# Fitting a nanobody to the helices and strand of a monooxygenase

A phenylalanine on a helix marked the site, an aromatic ring among aliphatic side chains, with charged residues and a stretch of strand nearby. The surface belonged to the target, an antibiotic biosynthesis monooxygenase from an Acidimicrobiaceae bacterium, and the binder was a nanobody (VHH) of 119 residues.

Target sequence: MITVIARWVADEGKDGELESLLGQLAVASRSEKGCIAYQPLRHKEEKNVFAICEQYVDEDAFEDHKNSSHFQELVIARALPLLAERQVDVFSNI

Starting binder: QVQLQESGGGLVQAGGSLRLSCAASGTISDSDYIGWYRQAPGKQREWVAGIIGSDRTYYADFVKGRFTISRDNAKNTVFLQMNSLKPEDTAVYYCNRFSFSGSSPTSPWGKGTQVTVSS

Computed backbone of the complex, before any changes:
């Protein structure tokens, strides 16, 4: 089991659009066979700062997520252009 | 940490061609995504094309076969071949990297390279 923590910072004025995209991405990602959890989060104080807490059964399941049509459509084509910054960390569960 | 630098922009007449380069400071992993984006003055940054590895390529609908993304044999440069250029392609073009395997550092946008297409 692996956990992925992503931190995405929206460009000024793009936080509403990013939040909407993350909602769509969460619905689509939760339908993946190997996706255990997919939870977008909004920072309580910094309106443009978001996180995504993701869990997958194994590394192959995470690879399937990255190769999915919804990843291409929602992350690559739509979300990335809205971001000022991004960081992704991958963890093995203890 | 791999850093990216855009080059190859310039002034070209409509119907012309340009080849943009995204040069990395080191080898880009086969699991990394490299994307080209563009931003015209006063407009949102928009996705143009992307590549994962050497041959998994993706294009925005407005490209319509005019642009080709590719990667060199040393895996440290990604190219955007732009053909049949139109005035609406005028923008600053940026590349950015997304690591799909392991941890990635923060990936801010670079200075970009200006493409100007005259009518």
């Amino acid at each position: 089991m692996i956990t992925v923590i992503a931190r995405w910072v929206a460009d000024e004025g793009k936080d509403g659009e990013l939040e909407s995209l993350l909602g769509q991405l969460a619905v689509a990602s939760r339908s993946e066979k190997g996706c255990i959890a997919y939870q977008p989060l909004r920072h309580k104080e910094e309106k443009n700062v978001f996180a995504i807490c993701e869990q997958y059964v194994d590394e192959d399941a995470f690879e399937d997520h990255k190769n999915s049509s919804h990843f291409q459509e929602l992350v690559i084509a739509r979300a990335l252009p809205l971001l000022a910054e991004r960081q992704v960390d991958v963890f093995s569960n203890i | 940490q791999v850093q990216l630098q855009e080059s190859g922009g310039g002034l070209v007449q409509a119907g012309g061609s340009l080849r943009l380069s995204c040069a990395a400071s080191g080898t880009i992993s086969d699991s990394d995504y490299i994307g080209w984006y563009r931003q015209a003055p006063g407009k949102q940054r928009e996705w143009v094309a992307g590549i994962i590895g050497s041959d998994r390529t993706y294009y925005a609908d407005f490209v319509k076969g005019r642009f080709t993304i590719s990667r060199d044999n040393a895996k440290n440069t990604v190219f955007l071949q732009m053909n049949s250029l139109k005035p609406e392609d005028t923008a600053v073009y940026y590349c950015n990297r997304f690591s799909f395997s392991g941890s990635s550092p923060t990936s801010p946008w670079g200075k970009g390279t200006q493409v100007t297409v005259s009518s």

All structures and binding outcomes described here were computed, not measured. Numbering runs sequentially along each chain, without an antibody scheme. Every mutation was made in the binder, and each variant was built from and compared with the best design so far, called the reference.

## 1. p.Ser104Phe

Ser104, in the binder's CDR3 loop, shared a backbone-to-backbone hydrogen bond with target Val88. Phenylalanine rendered the binder less potent in prediction. No reliable pose emerged, so crowding of the backbone pairing by the ring was only a possibility. The starting design remained the reference.

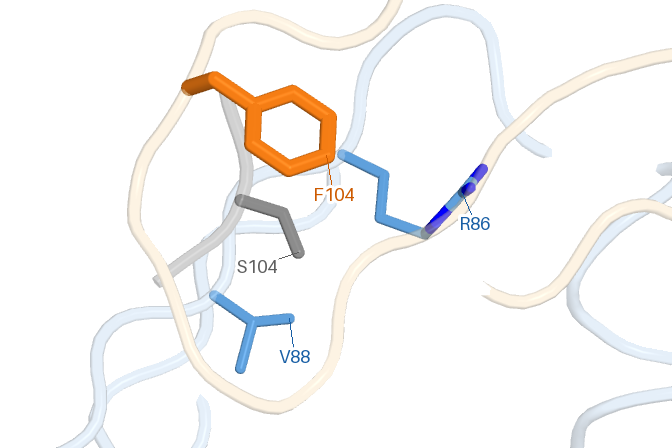
The p.Ser104Phe site, with the old side chain in gray, the new one in orange, and target Arg86 and Val88 in blue. These views use one predicted model apiece and draw its polar contacts as dashes; a bond that most other predictions lack is treated as absent in the text.

## 2. p.Arg56Asn

Arg56 of CDR2 was hydrogen-bonded to target Asn67. Following its mutation, the target was expected to be bound worse than by the reference. The variant could not be placed with confidence; perhaps the shorter asparagine fell short of a partner that no other binder residue then held.

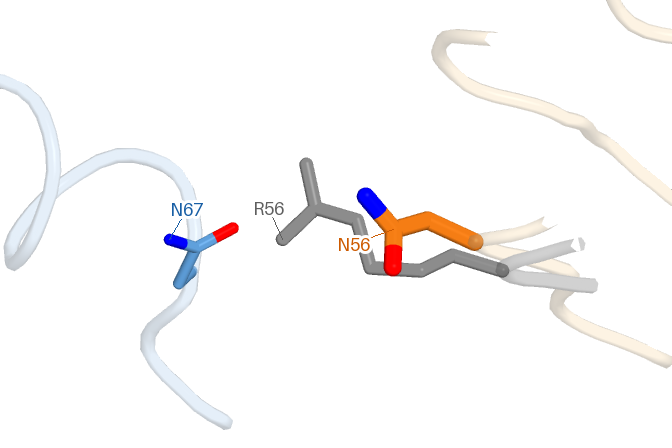
The p.Arg56Asn mutation beside target Asn67.

## 3. p.Ile34Val, p.Ser103Asn and p.Thr106Tyr

Ile34 of CDR1 had no lasting contact with the target. In CDR3, Ser103 grazed target Val88, Asp89 and Val90, and Thr106 rested against target Glu85. The computed verdict was greatly weakened binding. Without a dependable pose, the loss could be neither explained nor assigned to one mutation.

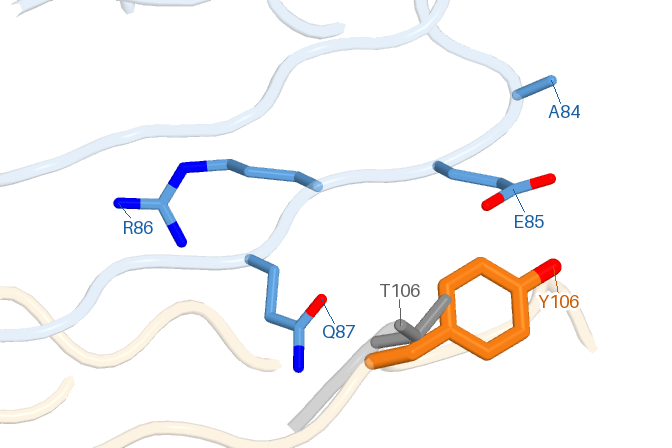
The p.Thr106Tyr mutation with target Ala84, Glu85, Arg86 and Gln87.

## 4. p.Arg97Tyr, p.Phe98Asp and p.Pro105Asp

All three positions lay in CDR3. The backbone of Arg97 was hydrogen-bonded to target Arg86, Phe98 nestled among target Phe71, Leu80, Arg86 and Val88, and Pro105 brushed target Arg86 and Gln87. Under these mutations, predicted binding was far worse, and the pose was uncertain. A carboxylate in a largely nonpolar patch was a plausible cause, though the other changes may have contributed.

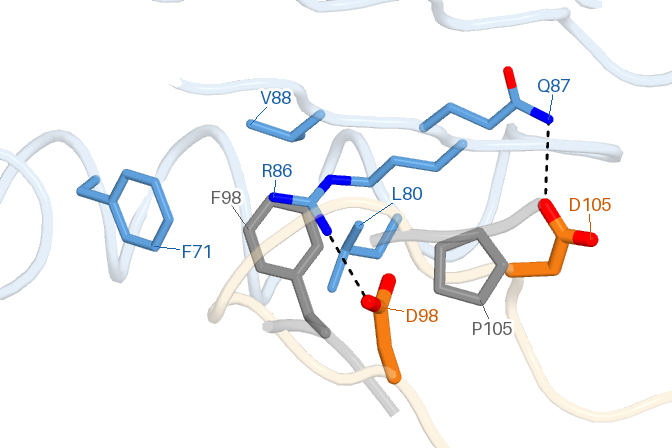
The p.Phe98Asp and p.Pro105Asp mutations with target Phe71, Leu80, Arg86, Gln87 and Val88.

## 5. p.Ile52Lys

Ile52 of CDR2 made no persistent contact with the target. With lysine in its place, predicted affinity went up, and the variant became the reference.

Lys52 took over the hydrogen bond to target Asn67 from binder Arg56. Its long, amine-tipped side chain probably suited this polar part of the helix better than a short hydrocarbon. Elsewhere, binder Gln44 and Thr106 gained hydrogen bonds to target Lys14 and Gln87, respectively.

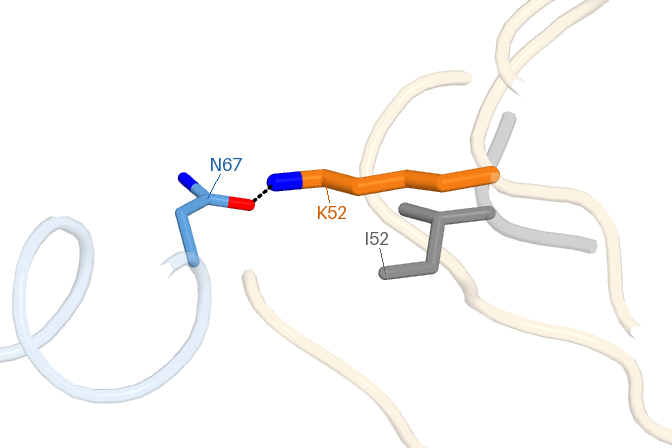
The p.Ile52Lys mutation beside target Asn67.

## 6. p.Tyr33Phe

Tyr33 of CDR1 lay against target Ile76. Removing its hydroxyl rendered the binder far less potent in the computation. Phe33 still met Ile76, and binder Lys52 gained a salt bridge to target Glu63, but CDR3 lost hydrogen bonds to target Gln87 and Val90. The local contacts did not explain so large a decline.

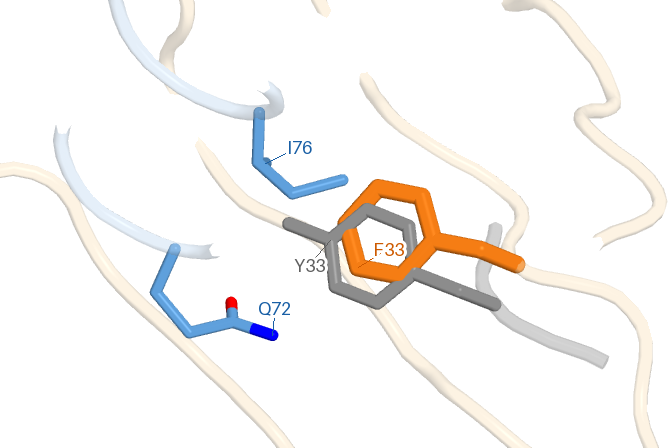
The p.Tyr33Phe mutation with target Gln72 and Ile76.

## 7. p.Phe98Gly

In this reference, Phe98 of CDR3 pressed against target Lys66, Phe71 and Arg86. Following the change to glycine, the target was predicted to be bound far worse. No trustworthy pose was found. Deleting the ring probably emptied a central hydrophobic contact and may also have loosened the loop.

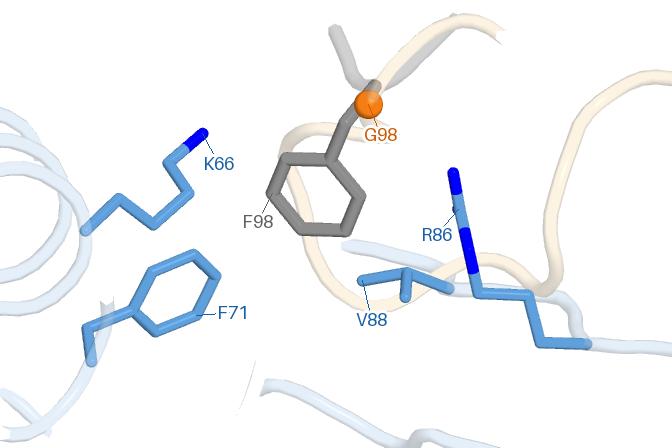
The p.Phe98Gly variant laid onto the earlier design's pose, with target Lys66, Phe71, Arg86 and Val88.

## 8. p.Arg56His, p.Ser103Ile and p.Thr106Ser

Arg56 of CDR2 now only skimmed target Asn67. In CDR3, Ser103 was hydrogen-bonded to the backbone of target Val90, and Thr106 to target Gln87. The prediction was for much weaker binding than the reference.

His56 had no stable partner, and Ile103 merely grazed target Asp89, while Ser106 formed hydrogen bonds to the backbone of target Arg86. Binder Ser107 lost its own pairing with that residue. Altered alignment along the target strand may have been costly, but no mutation was isolated.

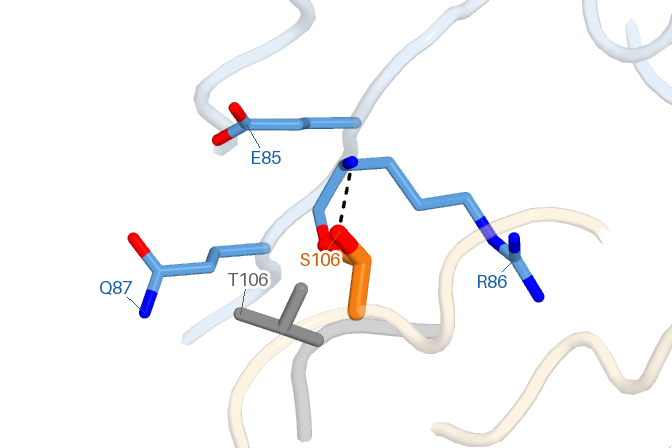
The p.Thr106Ser mutation with target Glu85, Arg86 and Gln87.

## 9. p.Phe100Asp

Phe100 of CDR3 leaned on target Lys66 and Asn67, with its backbone hydrogen-bonded to the lysine. Under this mutation, modelled binding was better, and Asp100 joined Lys52 in the reference.

The aspartate formed a salt bridge with target Lys66 and touched target Phe62. A carboxylate probably complemented the lysine's charge better than the ring had. Binder Tyr33 and Arg56 also gained hydrogen bonds to target Gln72 and Asn67, respectively, although CDR3 gave up bonds to target Arg86, Val88 and Val90.

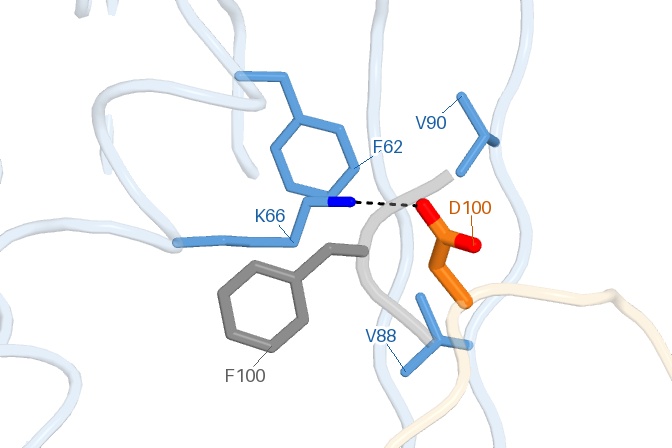
The p.Phe100Asp site, with the old binder laid onto the new pose beside target Phe62, Lys66, Val88 and Val90.

## 10. p.Tyr33Leu

Binder Tyr33 now contacted target Gln72 and Ile76, with a hydrogen bond to the glutamine. With leucine there, predicted affinity held about steady, and the reference was kept. Leu33 retained only the Ile76 contact, suggesting that aliphatic packing could stand in for both ring and hydroxyl in this background.

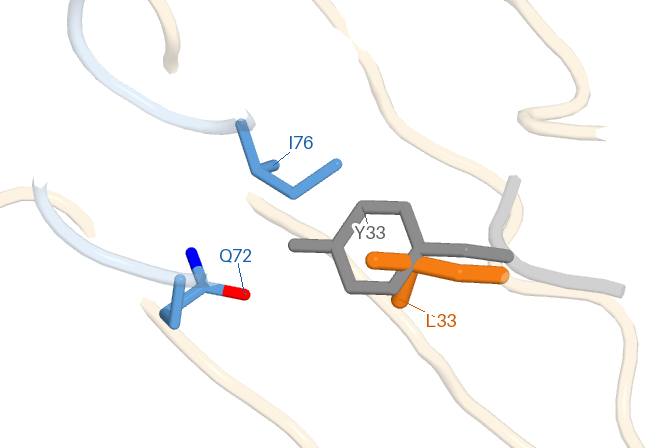
The p.Tyr33Leu mutation with target Gln72 and Ile76.

## 11. p.Ser103Lys

The backbone of Ser103 in CDR3 was hydrogen-bonded to target Gln87. Lysine was predicted to render the binder much less potent. Lys103 lost that bond and only brushed target Val88 and Asp89, forming no salt bridge. The long side chain may have disturbed the loop without compensation.

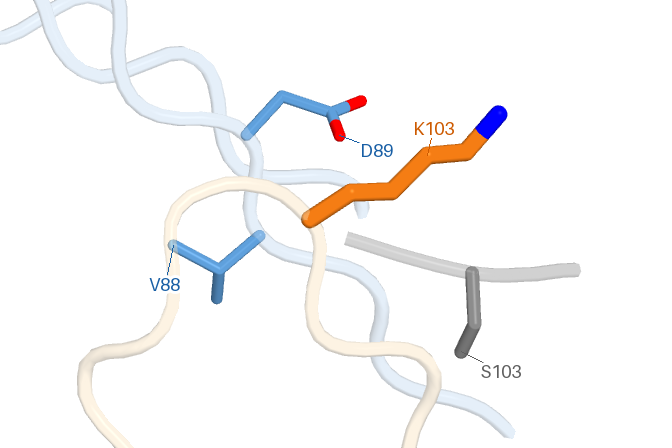
The p.Ser103Lys site, with the old binder laid onto the new pose near target Val88 and Asp89.

## 12. p.Tyr33Ile, p.Ser101Asp and p.Ser103Asn

Binder Tyr33 engaged target Gln72 and Ile76. In CDR3, Ser101 grazed target Val88, and the Ser103 backbone was bonded to target Gln87. Following these mutations, the target was expected to be bound better, and all three were carried into the reference.

Ile33 fitted against target Phe71 and Ile76, whereas Asp101 and Asn103 had no lasting target contacts. Binder Trp47 gained packing against target Gln72, and binder Thr106 against target Glu85 and Gln87. A branched aliphatic side chain plausibly suited the nonpolar helix face, but the gain belonged to the three mutations together.

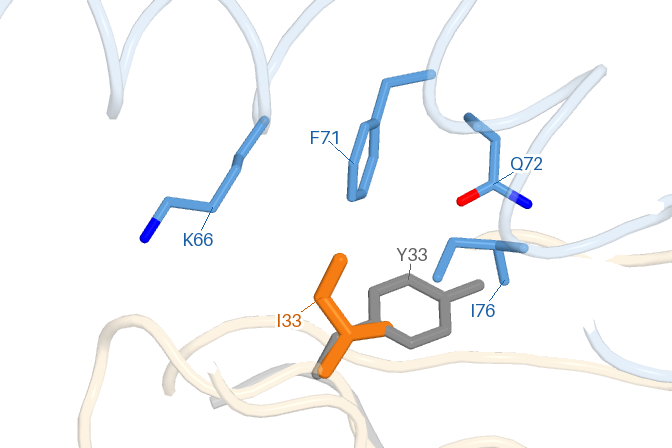
The p.Tyr33Ile mutation with target Lys66, Phe71, Gln72 and Ile76.

## 13. p.Asn96Phe

Asn96, at the base of CDR3, scarcely reached target Leu80. The computed verdict on phenylalanine was weakened binding. The ring settled against Leu80, but binder Pro108 lost its contact with the same residue. The added bulk seemed to displace existing packing rather than extend it.

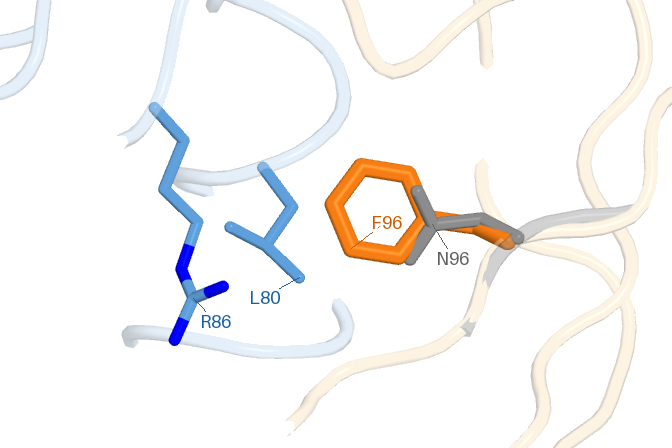
The p.Asn96Phe mutation with target Leu80 and Arg86.

## 14. p.Arg56Thr

Binder Arg56 lay against target Asn67 and was hydrogen-bonded to it. Under this mutation, predicted binding was essentially unaffected, and the reference kept its arginine. Thr56 made no sustained contact. Unlike in variant 2, binder Lys52 was available to hold Asn67, which may have made the arginine dispensable.

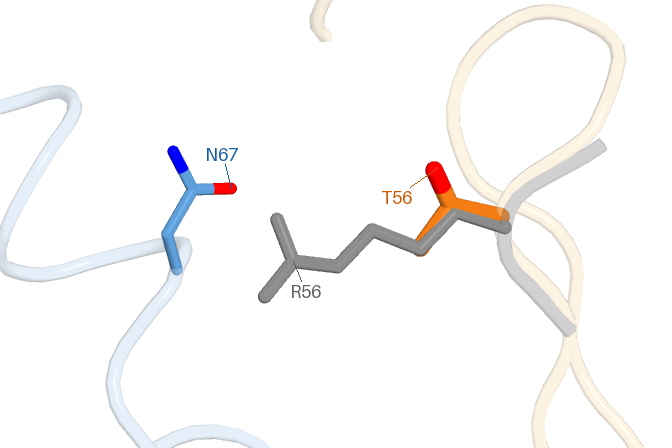
The p.Arg56Thr mutation beside target Asn67.

## 15. p.Ser107Pro

Ser107 of CDR3 made only glancing contact with target Ala84. With proline there, computed affinity went down sharply. Pro107 did not engage the target steadily, and binder Pro108 and Trp109 both lost contact with target Leu80. Proline restricts the backbone and lacks an amide hydrogen, so it may have misaligned its neighbours.

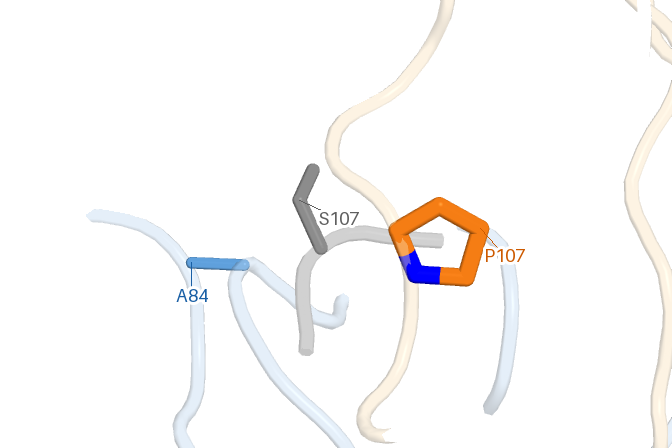
The p.Ser107Pro mutation beside target Ala84.

## 16. p.Ser107Thr

The same binder serine, lightly touching target Ala84, was changed to threonine. This rendered the binder far less potent in prediction. Thr107 had no stable contact, and binder Pro108 again left target Leu80. Since the hydroxyl survived, both results at this position suggested a need for serine's small size or conformational freedom.

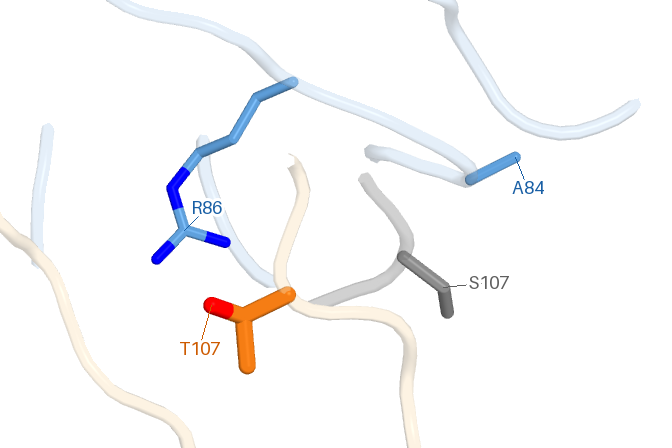
The p.Ser107Thr mutation with target Ala84 and Arg86.

## 17. p.Ile33Tyr, p.Ser99Asp and p.Asp100Leu

Binder Ile33 sat against target Phe71 and Ile76. In CDR3, the Ser99 backbone was hydrogen-bonded to target Arg86, while Asp100 touched target Phe62 and paired with target Lys66. Following these mutations, the target was predicted to be bound far worse.

Tyr33 kept only the Ile76 contact, and Asp99 and Leu100 made marginal ones. Binder Asp101 took up the salt bridge to Lys66, but framework Arg45 lost its bridge to target Asp11. The disturbance appeared widespread and could not be traced to one mutation.

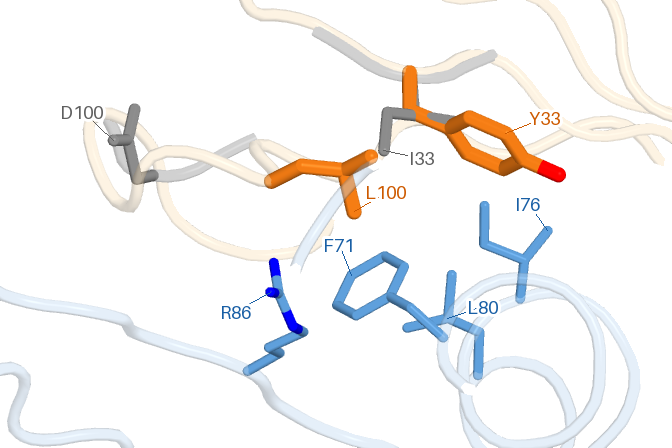
The p.Asp100Leu and p.Ile33Tyr sites, with the old binder laid onto the new pose beside target Phe71, Ile76, Leu80 and Arg86.

## 18. p.Lys52Gln, p.Tyr58Trp and p.Asn96Gln

In CDR2, Lys52 had a salt bridge to target Glu63 and a hydrogen bond to target Asn67, and Tyr58 rested on target Gln72. Binder Asn96 grazed target Leu80. The prediction was for greatly weakened binding.

The pose shifted. Trp58 contacted target Phe71, Gln72 and Ile76 and bonded to the backbone of target Lys66, but Gln52 only brushed that lysine and Gln96 had no steady partner. The framework lost contacts with target Asp11, Lys14 and Leu80. These losses probably outweighed the new packing, although the mutations were not separated.

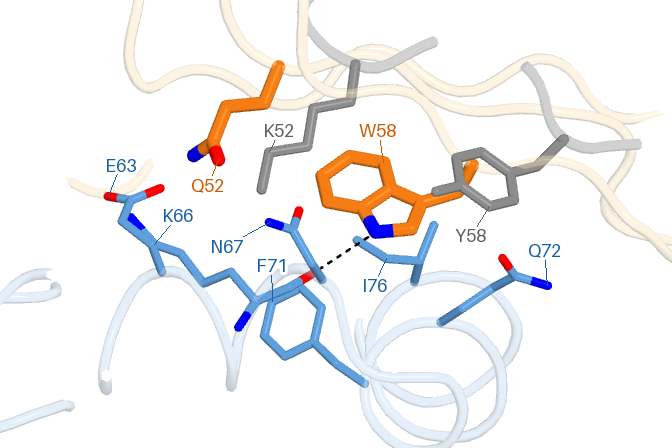
The p.Tyr58Trp and p.Lys52Gln mutations with target Glu63, Lys66, Asn67, Phe71, Gln72 and Ile76.

## 19. p.Pro108Val

Pro108 of CDR3 was tucked against target Leu80 and Glu85. Under this mutation, modelled binding was far worse. Val108 kept neither contact, and framework Tyr37, Gln44 and Arg45 lost interactions with target Leu80, Lys14 and Asp11, respectively. The proline ring probably supplied both packing and a loop shape that seated the framework.

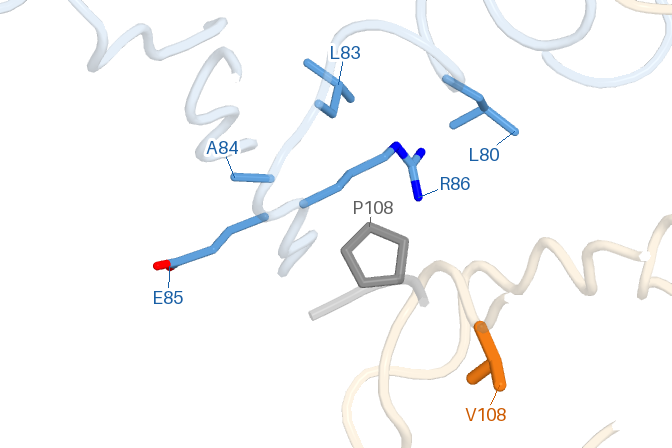
The p.Pro108Val mutation with target Leu80, Leu83, Ala84, Glu85 and Arg86.

## What the target asked of a binder

The best design was variant 12, carrying p.Tyr33Ile, p.Ile52Lys, p.Phe100Asp, p.Ser101Asp and p.Ser103Asn. It was predicted to bind far better than the starting design, with a confidently modelled interface.

Final binder: QVQLQESGGGLVQAGGSLRLSCAASGTISDSDIIGWYRQAPGKQREWVAGIKGSDRTYYADFVKGRFTISRDNAKNTVFLQMNSLKPEDTAVYYCNRFSDDGNSPTSPWGKGTQVTVSS

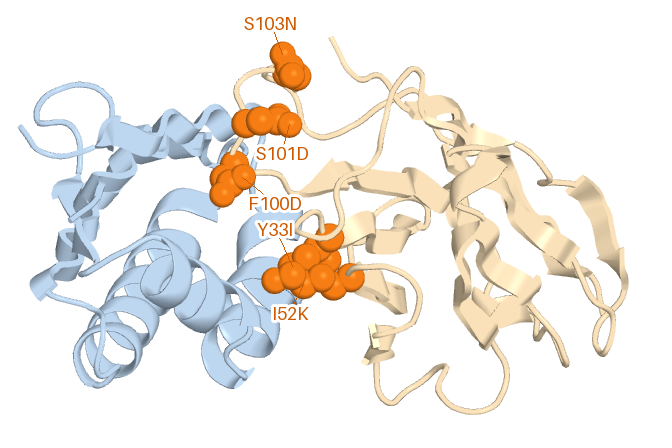
The whole final complex, with the target in pale blue, the binder in pale orange, and side chains that differ from the start as orange spheres.

The predictions favored hydrophobic cover for target Phe71, Val75, Ile76, Leu80 and Pro81. Binder Phe98 and Pro108 supplied it together with Ile33 and the framework aromatics Tyr37, Trp47 and Trp109, which were never varied. At position 33, aliphatic side chains were acceptable, whereas phenylalanine fared badly in an earlier background.

Around this patch, the predictions favored complementary charges: a lysine at binder position 52 for target Glu63 and Asn67, and an aspartate at position 100 for target Lys66. Framework Gln44 and Arg45 held target Lys14 and Asp11, while the backbones of binder Ser99 and Thr106 bonded to target Arg86. Binder Arg56 appeared replaceable by threonine in the final background.

They disfavored removing the binder's rings at 98 or 108, replacing Ser107 with a branched or cyclic residue, and placing phenylalanine at 96 or 104 or lysine at 103. Even CDR3 residues with little direct contact were sensitive, probably because they positioned the neighbours that carried the interface.